Designing a minibinder against a DUF2020 domain-containing protein

An acidic protein surface poses a chemical problem for any binder. Its carboxylates are well solvated, and covering them costs energy unless new polar partners replace the water, while the nonpolar groups scattered among them offer only limited area to bury. The site considered here, on a DUF2020 domain-containing protein from Pseudonocardiaceae, has this mixed character. The binder is a helical minibinder of 69 residues. All structures and binding outcomes below are computed, and none is measured by experiment.

Target sequence: MPPEPQPATTGECPYLPTAEAERANGQGVGQVRLSADEPHPTCFFYRPDGEEQLSVQVYVGEPDVATGLVDRAAPIDTSNPTEQPPGWSGGYEADETGAVYAVSKEGDAVIVTTNQQQSVKARTVATDVIATLGL

Starting binder sequence: SGEGEEEIERLMELLAEALERLPGDPELEQKVEALMARVRQFVARGASPETMEKLIRVLREAYEELARQ

Predicted structure:
């Protein structure tokens, strides 16, 4: 299992414009940071006060790793299952600290976390990212 | 391959049959179908014994919930 992605540089998310992230998550964005991962960095979106509000991880690689990343983010025994978007499978959950939407298809995984308690906001971002990247 | 995989297959067959026969809550049916798809991902990749026990528990709970319809 790969380690949790870490913010490394400041920059624009290559697959999720800041304005789209603001609309989907309902919050203004201050800084955006990117992990060092390739081909797709993990994108971290911060509130103007410096708190993380949204993160997006895109993994492209081994199917067992993709499934494992989704289970780490949204464990099968505690999360709600989903098949959205069509062809993808995974889970979502929400609590007082935020929400997660995590799905995989073959060797691809998309994992979105938000400080918002409505997992549908994370689902919107995941769906948009999958479409933008043509996954 | 082992006892865990056979039990998962049995539970998956039971759930598939229940979905065909039971008039149900569409939301519950979608949840059960999504759960089954997710279990297939784990099985296809060779789940550990601990993971297989977790899958069995989750499938049994889903079957019990569906059967109460």
């Amino acid at each position: 299992m790969p380690p949790e992605p870490q913010p490394a540089t400041t920059g624009e998310c290559p697959y999720l414009p800041t304005a789209e992230a603001e609309r989907a998550n309902g919050q203004g964005v201050g800084q955006v940071r990117l992990s060092a991962d390739e081909p797709h960095p993990t994108c971290f979106f911060y509130r103007p006060d410096g708190e993380e509000q949204l993160s997006v991880q895109v993994y492209v690689g081994e199917p067992d790793v993709a499934t494992g990343l989704v289970d780490r983010a949204a464990p099968i025994d505690t999360s709600n299952p989903t098949e959205q978007p069509p062809g993808w499978s995974g889970g979502y959950e929400a609590d007082e600290t935020g929400a997660v939407y995590a799905v995989s298809k073959e060797g691809d995984a998309v994992i979105v976390t938000t400080n918002q308690q409505q997992s549908v906001k994370a689902r919107t971002v995941a769906t948009d990212v999958i479409a933008t990247l043509g996954l | 391959s082992g006892e865990g995989e056979e039990e998962i297959e049995r539970l998956m067959e039971l759930l598939a049959e229940a979905l065909e026969r039971l008039p149900g809550d569409p939301e519950l049916e979608q949840k059960v179908e999504a759960l089954m798809a997710r279990v297939r991902q784990f099985v296809a990749r060779g789940a550990s014994p601990e993971t297989m026990e977790k899958l069995i528990r989750v499938l049994r709970e889903a079957y019990e919930e569906l059967a109460r319809q």

The site combines a target helix running through P63, D64, T67 and D71, loop residues from A74 to E83 and at S89 and G90, and a strand bearing S104. The starting binder faces it with helix 2, including positions 31 to 45, and with K54, L55 and V58 of helix 3. Each variant is made from the running best, initially the starting design, and compared with it.

1. The first variant, L35V/Q41E, is predicted to reduce binding. Binder L35 in helix 2 rests against target I76 and P81, whereas the shorter valine reaches only P81. Binder Q41 hydrogen-bonds to target S104, including its backbone, but glutamate gives this up and merely grazes T67 and S89. Either loss could be responsible, and the starting design remains the running best.

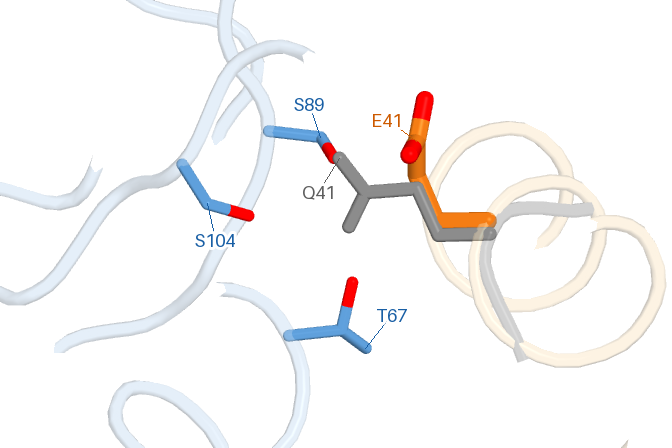
Q41E near target T67, S89 and S104, with the old side chain in gray, the new one in orange and target residues in blue. Dashes in these pictures mark polar contacts in a single prediction; the description keeps to bonds found in a majority of the models.

2. A34R/A37D greatly weakens the predicted affinity. Both alanines lie on helix 2, with A34 against target P81, T82 and E83, and A37 against E83. The variant cannot be placed reliably on the target, so its contacts are unknown. Arginine may be too bulky for this close approach, and aspartate may repel E83. Neither edit is kept.

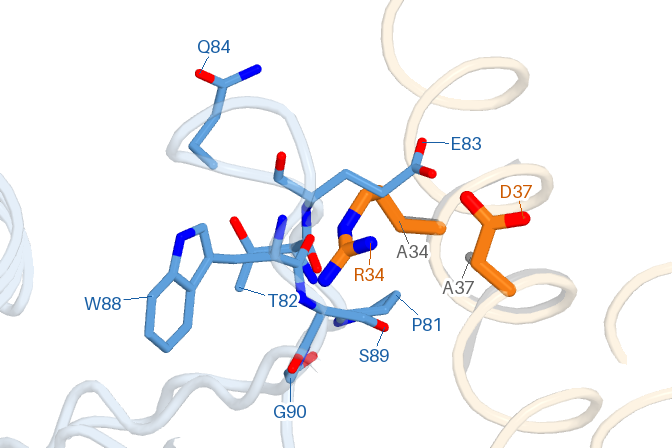
A34R/A37D laid onto the earlier design's pose, near target P81, T82, E83 and S89.

3. Built from the running best, E33R/F42M/R45Y is predicted to be the stronger binder. On helix 2, E33R removes a negative charge near target E83, although the arginine makes only marginal contact. M42 retains the phenylalanine's contact with target D71 but not those with T67 and I76. Y45 lies against target P63, D64 and T67 without the hydrogen bonds that arginine made to P63 and T67. Relief of repulsion and a broad aromatic surface are plausible benefits, though no edit can be credited separately. All three are carried forward.

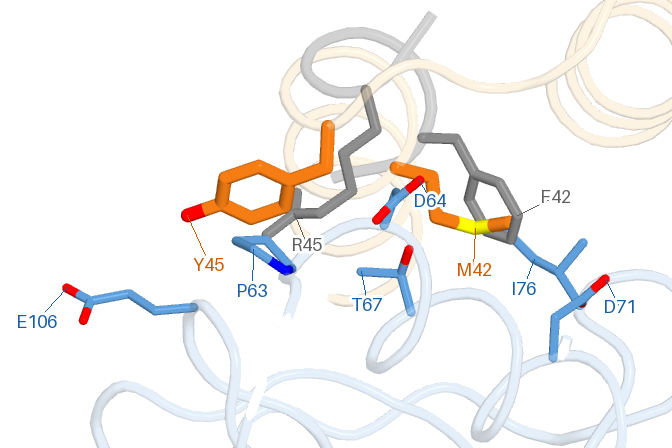
R45Y and F42M beside target P63, D64, T67, D71 and I76.

4. Under Y45L/K54N, the modelled affinity falls sharply. Leucine touches the same target residues as tyrosine, and binder Q41 gains a hydrogen bond to T67. The larger change in contacts is on helix 3, where K54 formed a salt bridge with target D71 and lay along I76 and D77, while asparagine only brushes D77. The lost charge pair is a likely cause, although removing the aromatic ring may contribute. The running best stands.

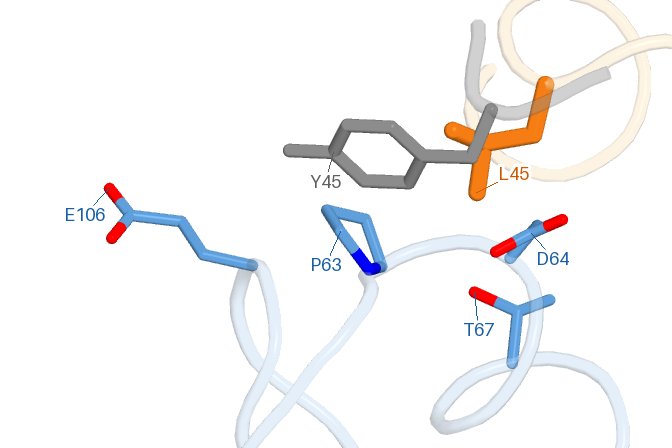
Y45L beside target P63, D64, T67 and E106.

5. With R38G/L55I, predicted binding comes out far weaker than for the running best. Binder R38 in helix 2 forms a salt bridge with target D71, hydrogen-bonds to the A74 backbone and to S79, and lies against I76 and G90. Glycine supplies none of this, and isoleucine at 55 loses the leucine's contact with I76. The binder also shifts, separating A37 from target E83 and Y45 from D64. Both edits are discarded.

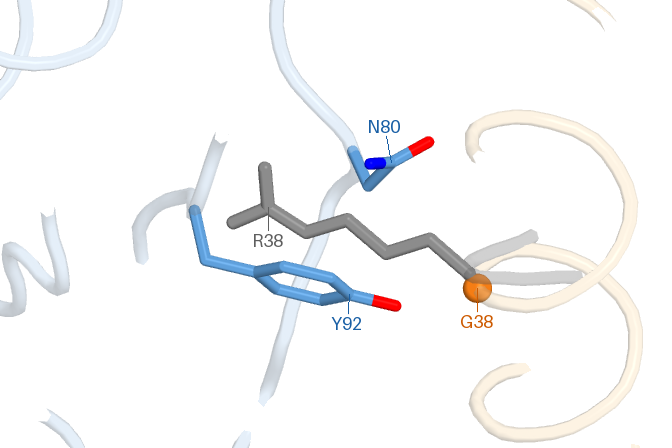
R38G with the old binder laid onto the new pose, near target N80 and Y92.

6. The calculation for G4L/R33H indicates enhanced binding. Binder H33 makes a hydrogen bond to target E83, which the arginine scarcely reached, and the backbone of binder A34 gains one to E83 as well. Position 4 in helix 1 stays away from the target, though replacing glycine could stabilize that helix. The new bonds offer the more direct explanation, but the edits are not tested separately. This variant becomes the running best.

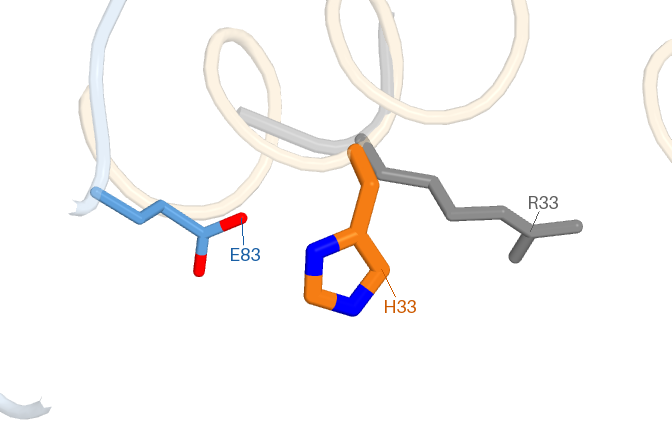
R33H beside target E83.

7. L35W/A37Y/R38L lowers the expected affinity. Binder W35 keeps the contacts with target I76 and P81, and Y37 extends from E83 to S89. L38 lies against I76, S89 and G90 but cannot make the arginine's salt bridge or hydrogen bonds, and binder Q41 loses contact with T67. The added nonpolar bulk apparently fails to compensate for the missing polar interactions, and the variant is set aside.

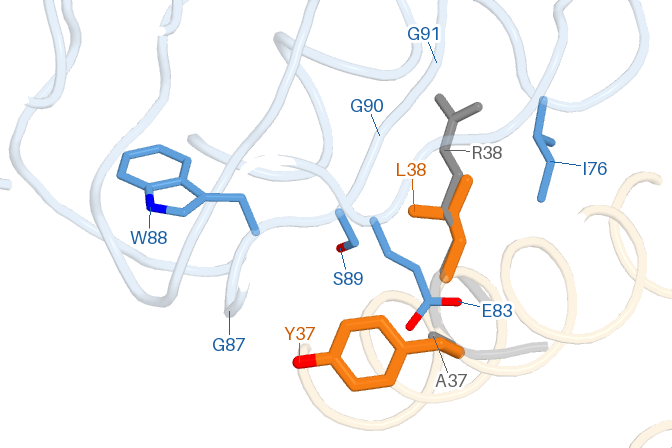
R38L and A37Y near target I76, E83, S89 and G90.

8. The R38L/L55H variant is predicted to be much the weaker binder relative to the running best. No dependable binding arrangement emerges. The edits remove the polar interactions of binder R38 and put a more polar ring where L55 met target I76. Since R38L also occurs in the milder decline of variant 7, the accompanying edits appear to influence how much is lost. Neither edit is retained.

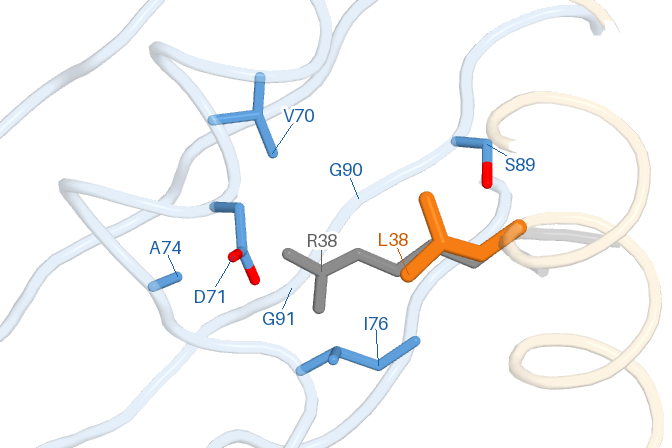
R38L laid onto the earlier design's pose, near target D71, A74, I76 and G90.

9. Under A34P/L35A/K54D, the computed affinity drops steeply. The model yields no trustworthy complex, so any explanation rests on the earlier contacts. Proline can distort helix 2 and lacks the backbone NH with which A34 could donate a hydrogen bond to target E83. Alanine shortens the side chain that met I76 and P81, and aspartate puts a negative charge near target D71 and D77. The running best is unchanged.

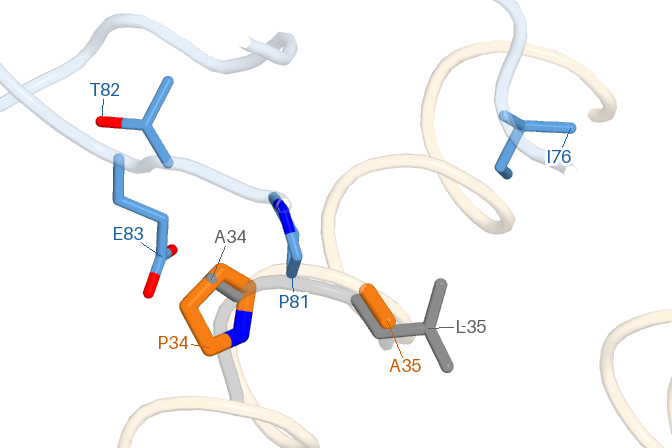
A34P and L35A near target I76, P81, T82 and E83.

10. With K54H, binding is predicted to be weaker than for the running best. Histidine touches and hydrogen-bonds to target D77, but the lysine's salt bridge to D71 and contact with I76 disappear. This single edit suggests that a short, mostly neutral side chain is a poor substitute here for a long cationic one. Lysine stays.

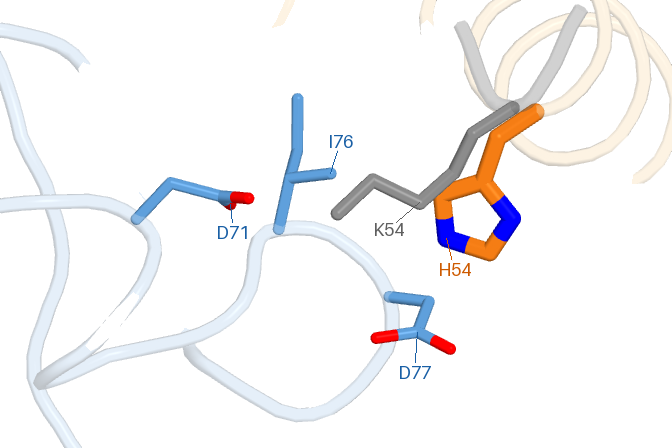
K54H beside target D71, I76 and D77.

11. M42K is predicted to reduce binding substantially. Like the methionine, binder K42 lies against target D71, and it also forms a salt bridge with it. However, binder K54 loses its own bridge to that residue. With R38 also engaging D71, a further cation probably competes for the carboxylate and crowds like charges together. Methionine is retained.

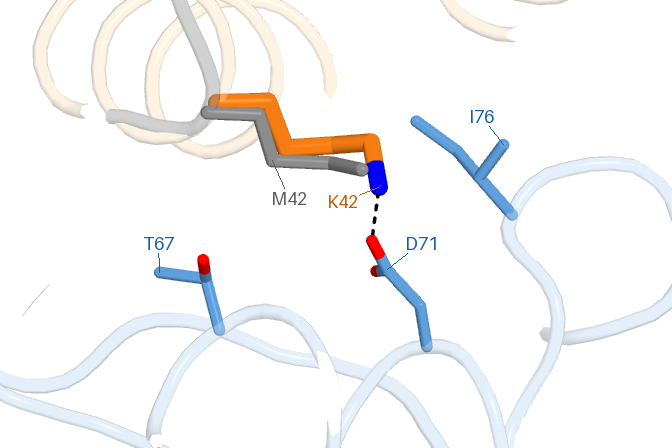
M42K beside target T67, D71 and I76.

12. L35A/A37L weakens the modelled affinity. Binder A35 still meets target P81 but no longer I76. L37 adds S89 to its contact with E83, while binder Q41 loses T67. As in variant 1, shortening position 35 sacrifices contact with I76 and accompanies a decline, though in both cases a second edit may share the responsibility. The variant is not carried forward.

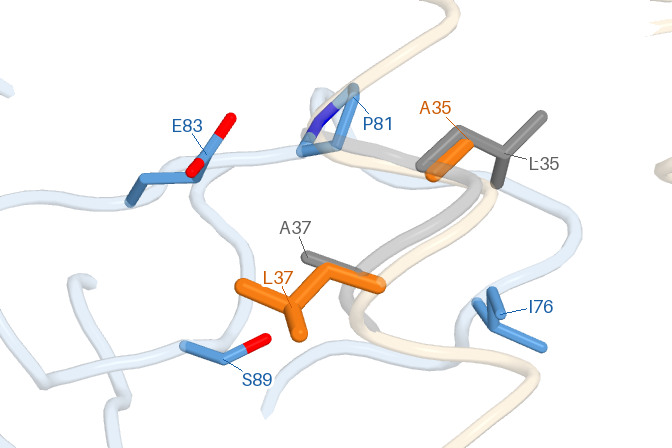
A37L and L35A near target I76, P81, E83 and S89.

13. Made from the same running best, R38E is predicted to be by far the weaker binder. Its position on the target cannot be established with confidence. Charge reversal would turn the attraction to target D71 into repulsion and remove the donor groups that served A74 and S79. This isolated edit supports the importance of binder R38, which is kept.

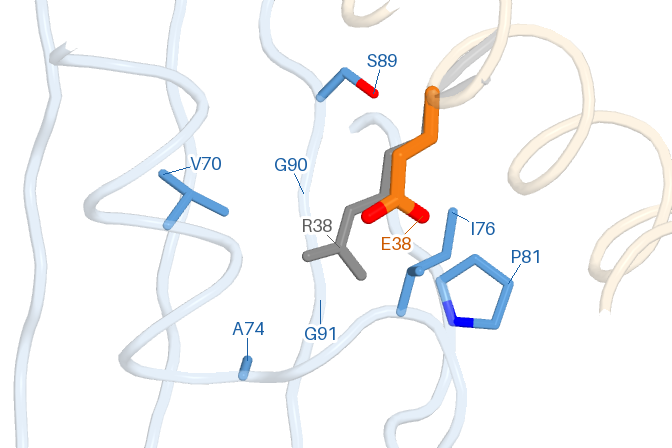
R38E laid onto the earlier design's pose, near target A74, I76, P81 and G90.

14. Under Q41E alone, the expected affinity falls markedly. Binder Q41 touches target T67 and hydrogen-bonds to S104, whereas the variant gives no reliable complex. Glutamate has nearly the same shape, so the likely causes are the loss of the amide donor and the added charge near an acidic surface. Q41E could thus account for the decline in variant 1, although the milder outcome there, in a different background, is unexplained. Glutamine stays.

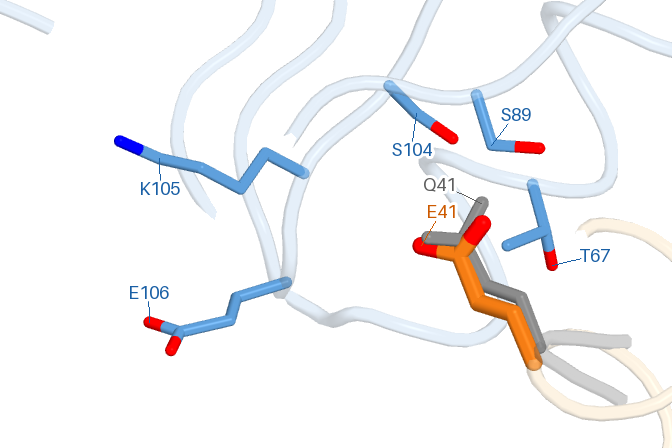
Q41E laid onto the earlier design's pose, near target T67, S104 and E106.

15. With H33N/R38T/V58T, computed binding comes out much weaker than for the running best. Binder N33 loses the hydrogen bond to target E83, and T38 retains only the contact with I76. On helix 3, T58 still meets I76 but loses the valine's contact with D77. The decline agrees with the other replacements of R38, though all three edits remove interactions. None is adopted.

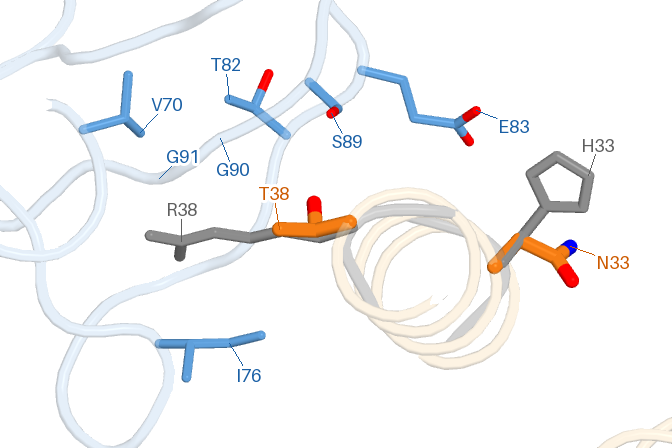
R38T and H33N near target V70, I76, E83 and G90.

16. V39I leaves predicted binding essentially unchanged. Binder V39 in helix 2 only skims target I76, and the longer isoleucine makes fuller contact with it. The contacts do not explain why this brings no gain. The running best keeps valine.

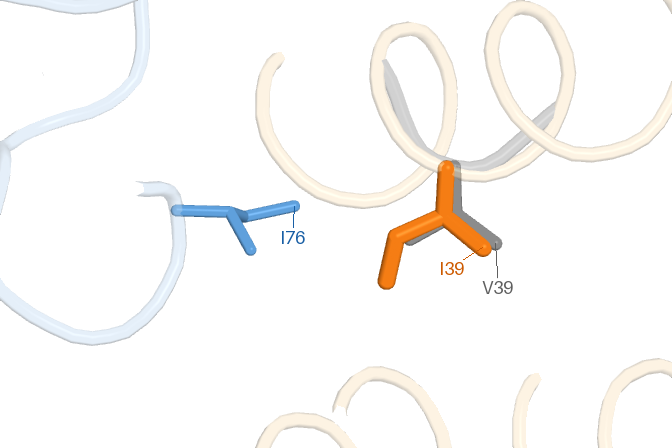
V39I beside target I76.

17. K54R improves the predicted affinity. Binder K54 paired with target D71 alone, whereas arginine forms salt bridges with both D71 and D77. The lysine's contact with I76 is lost, as is that between binder V58 and D77. The broad guanidinium group appears to more than compensate by spanning the carboxylates, and the edit is carried forward.

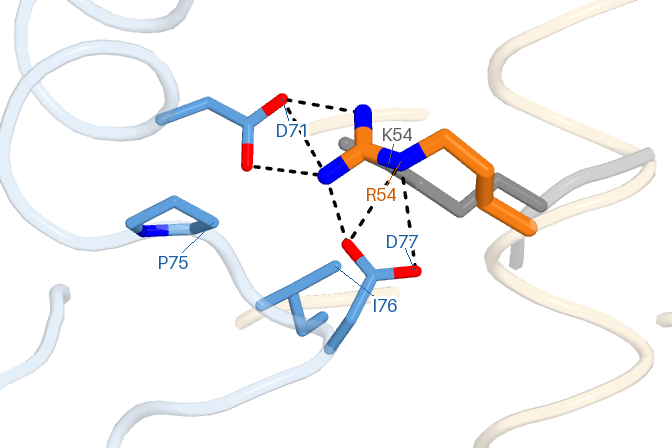
K54R beside target D71, P75, I76 and D77.

Variant 17 is the best design overall, differing from the start by G4L/E33H/F42M/R45Y/K54R. Its interface is modelled with confidence, and its predicted binding is far stronger than that of the starting design.

Final binder sequence: SGELEEEIERLMELLAEALERLPGDPELEQKVHALMARVRQMVAYGASPETMERLIRVLREAYEELARQ

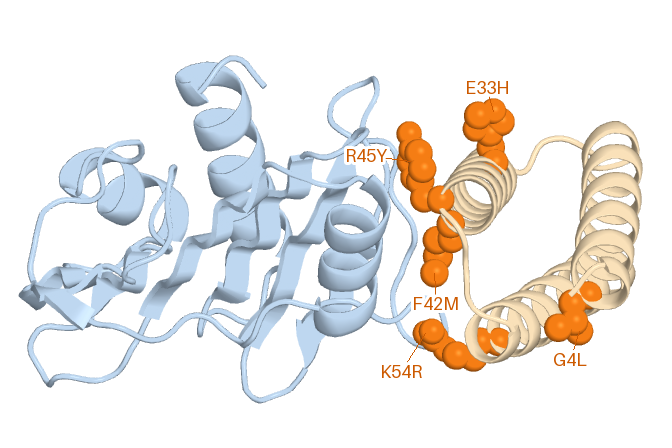
The final complex, with the target in pale blue, the binder in pale orange and side chains that differ from the start as orange spheres.

The predictions favor a binder that supplies well-placed cations and hydrogen-bond donors around a compact nonpolar patch. Binder R38 engages target D71, A74 and S79, and every variant replacing it fares worse. Position 54 is best served by arginine, which reaches both D71 and D77, and Q41 offers a neutral amide to S104. Binder L35, L55 and V58 cover target I76, with L35 also meeting P81, while the small A34 and A37 sit close to the loop around E83. H33 beside target E83, the uncharged M42 against D71 and the aromatic Y45 over P63, D64 and E106 complete the main interface, although each is supported only in combination with other edits.

The same predictions argue against acidic side chains at binder positions 38 and 41 and, less directly, at 33, 37 and 54. They also disfavor variants that shorten L35, enlarge A34 or A37, or put proline into helix 2, although these edits never appear alone. Positive charge is favored only in the right place, since lysine at 42 appears to displace an existing salt bridge, while arginine at 54 preserves that bridge and reaches a neighbouring carboxylate.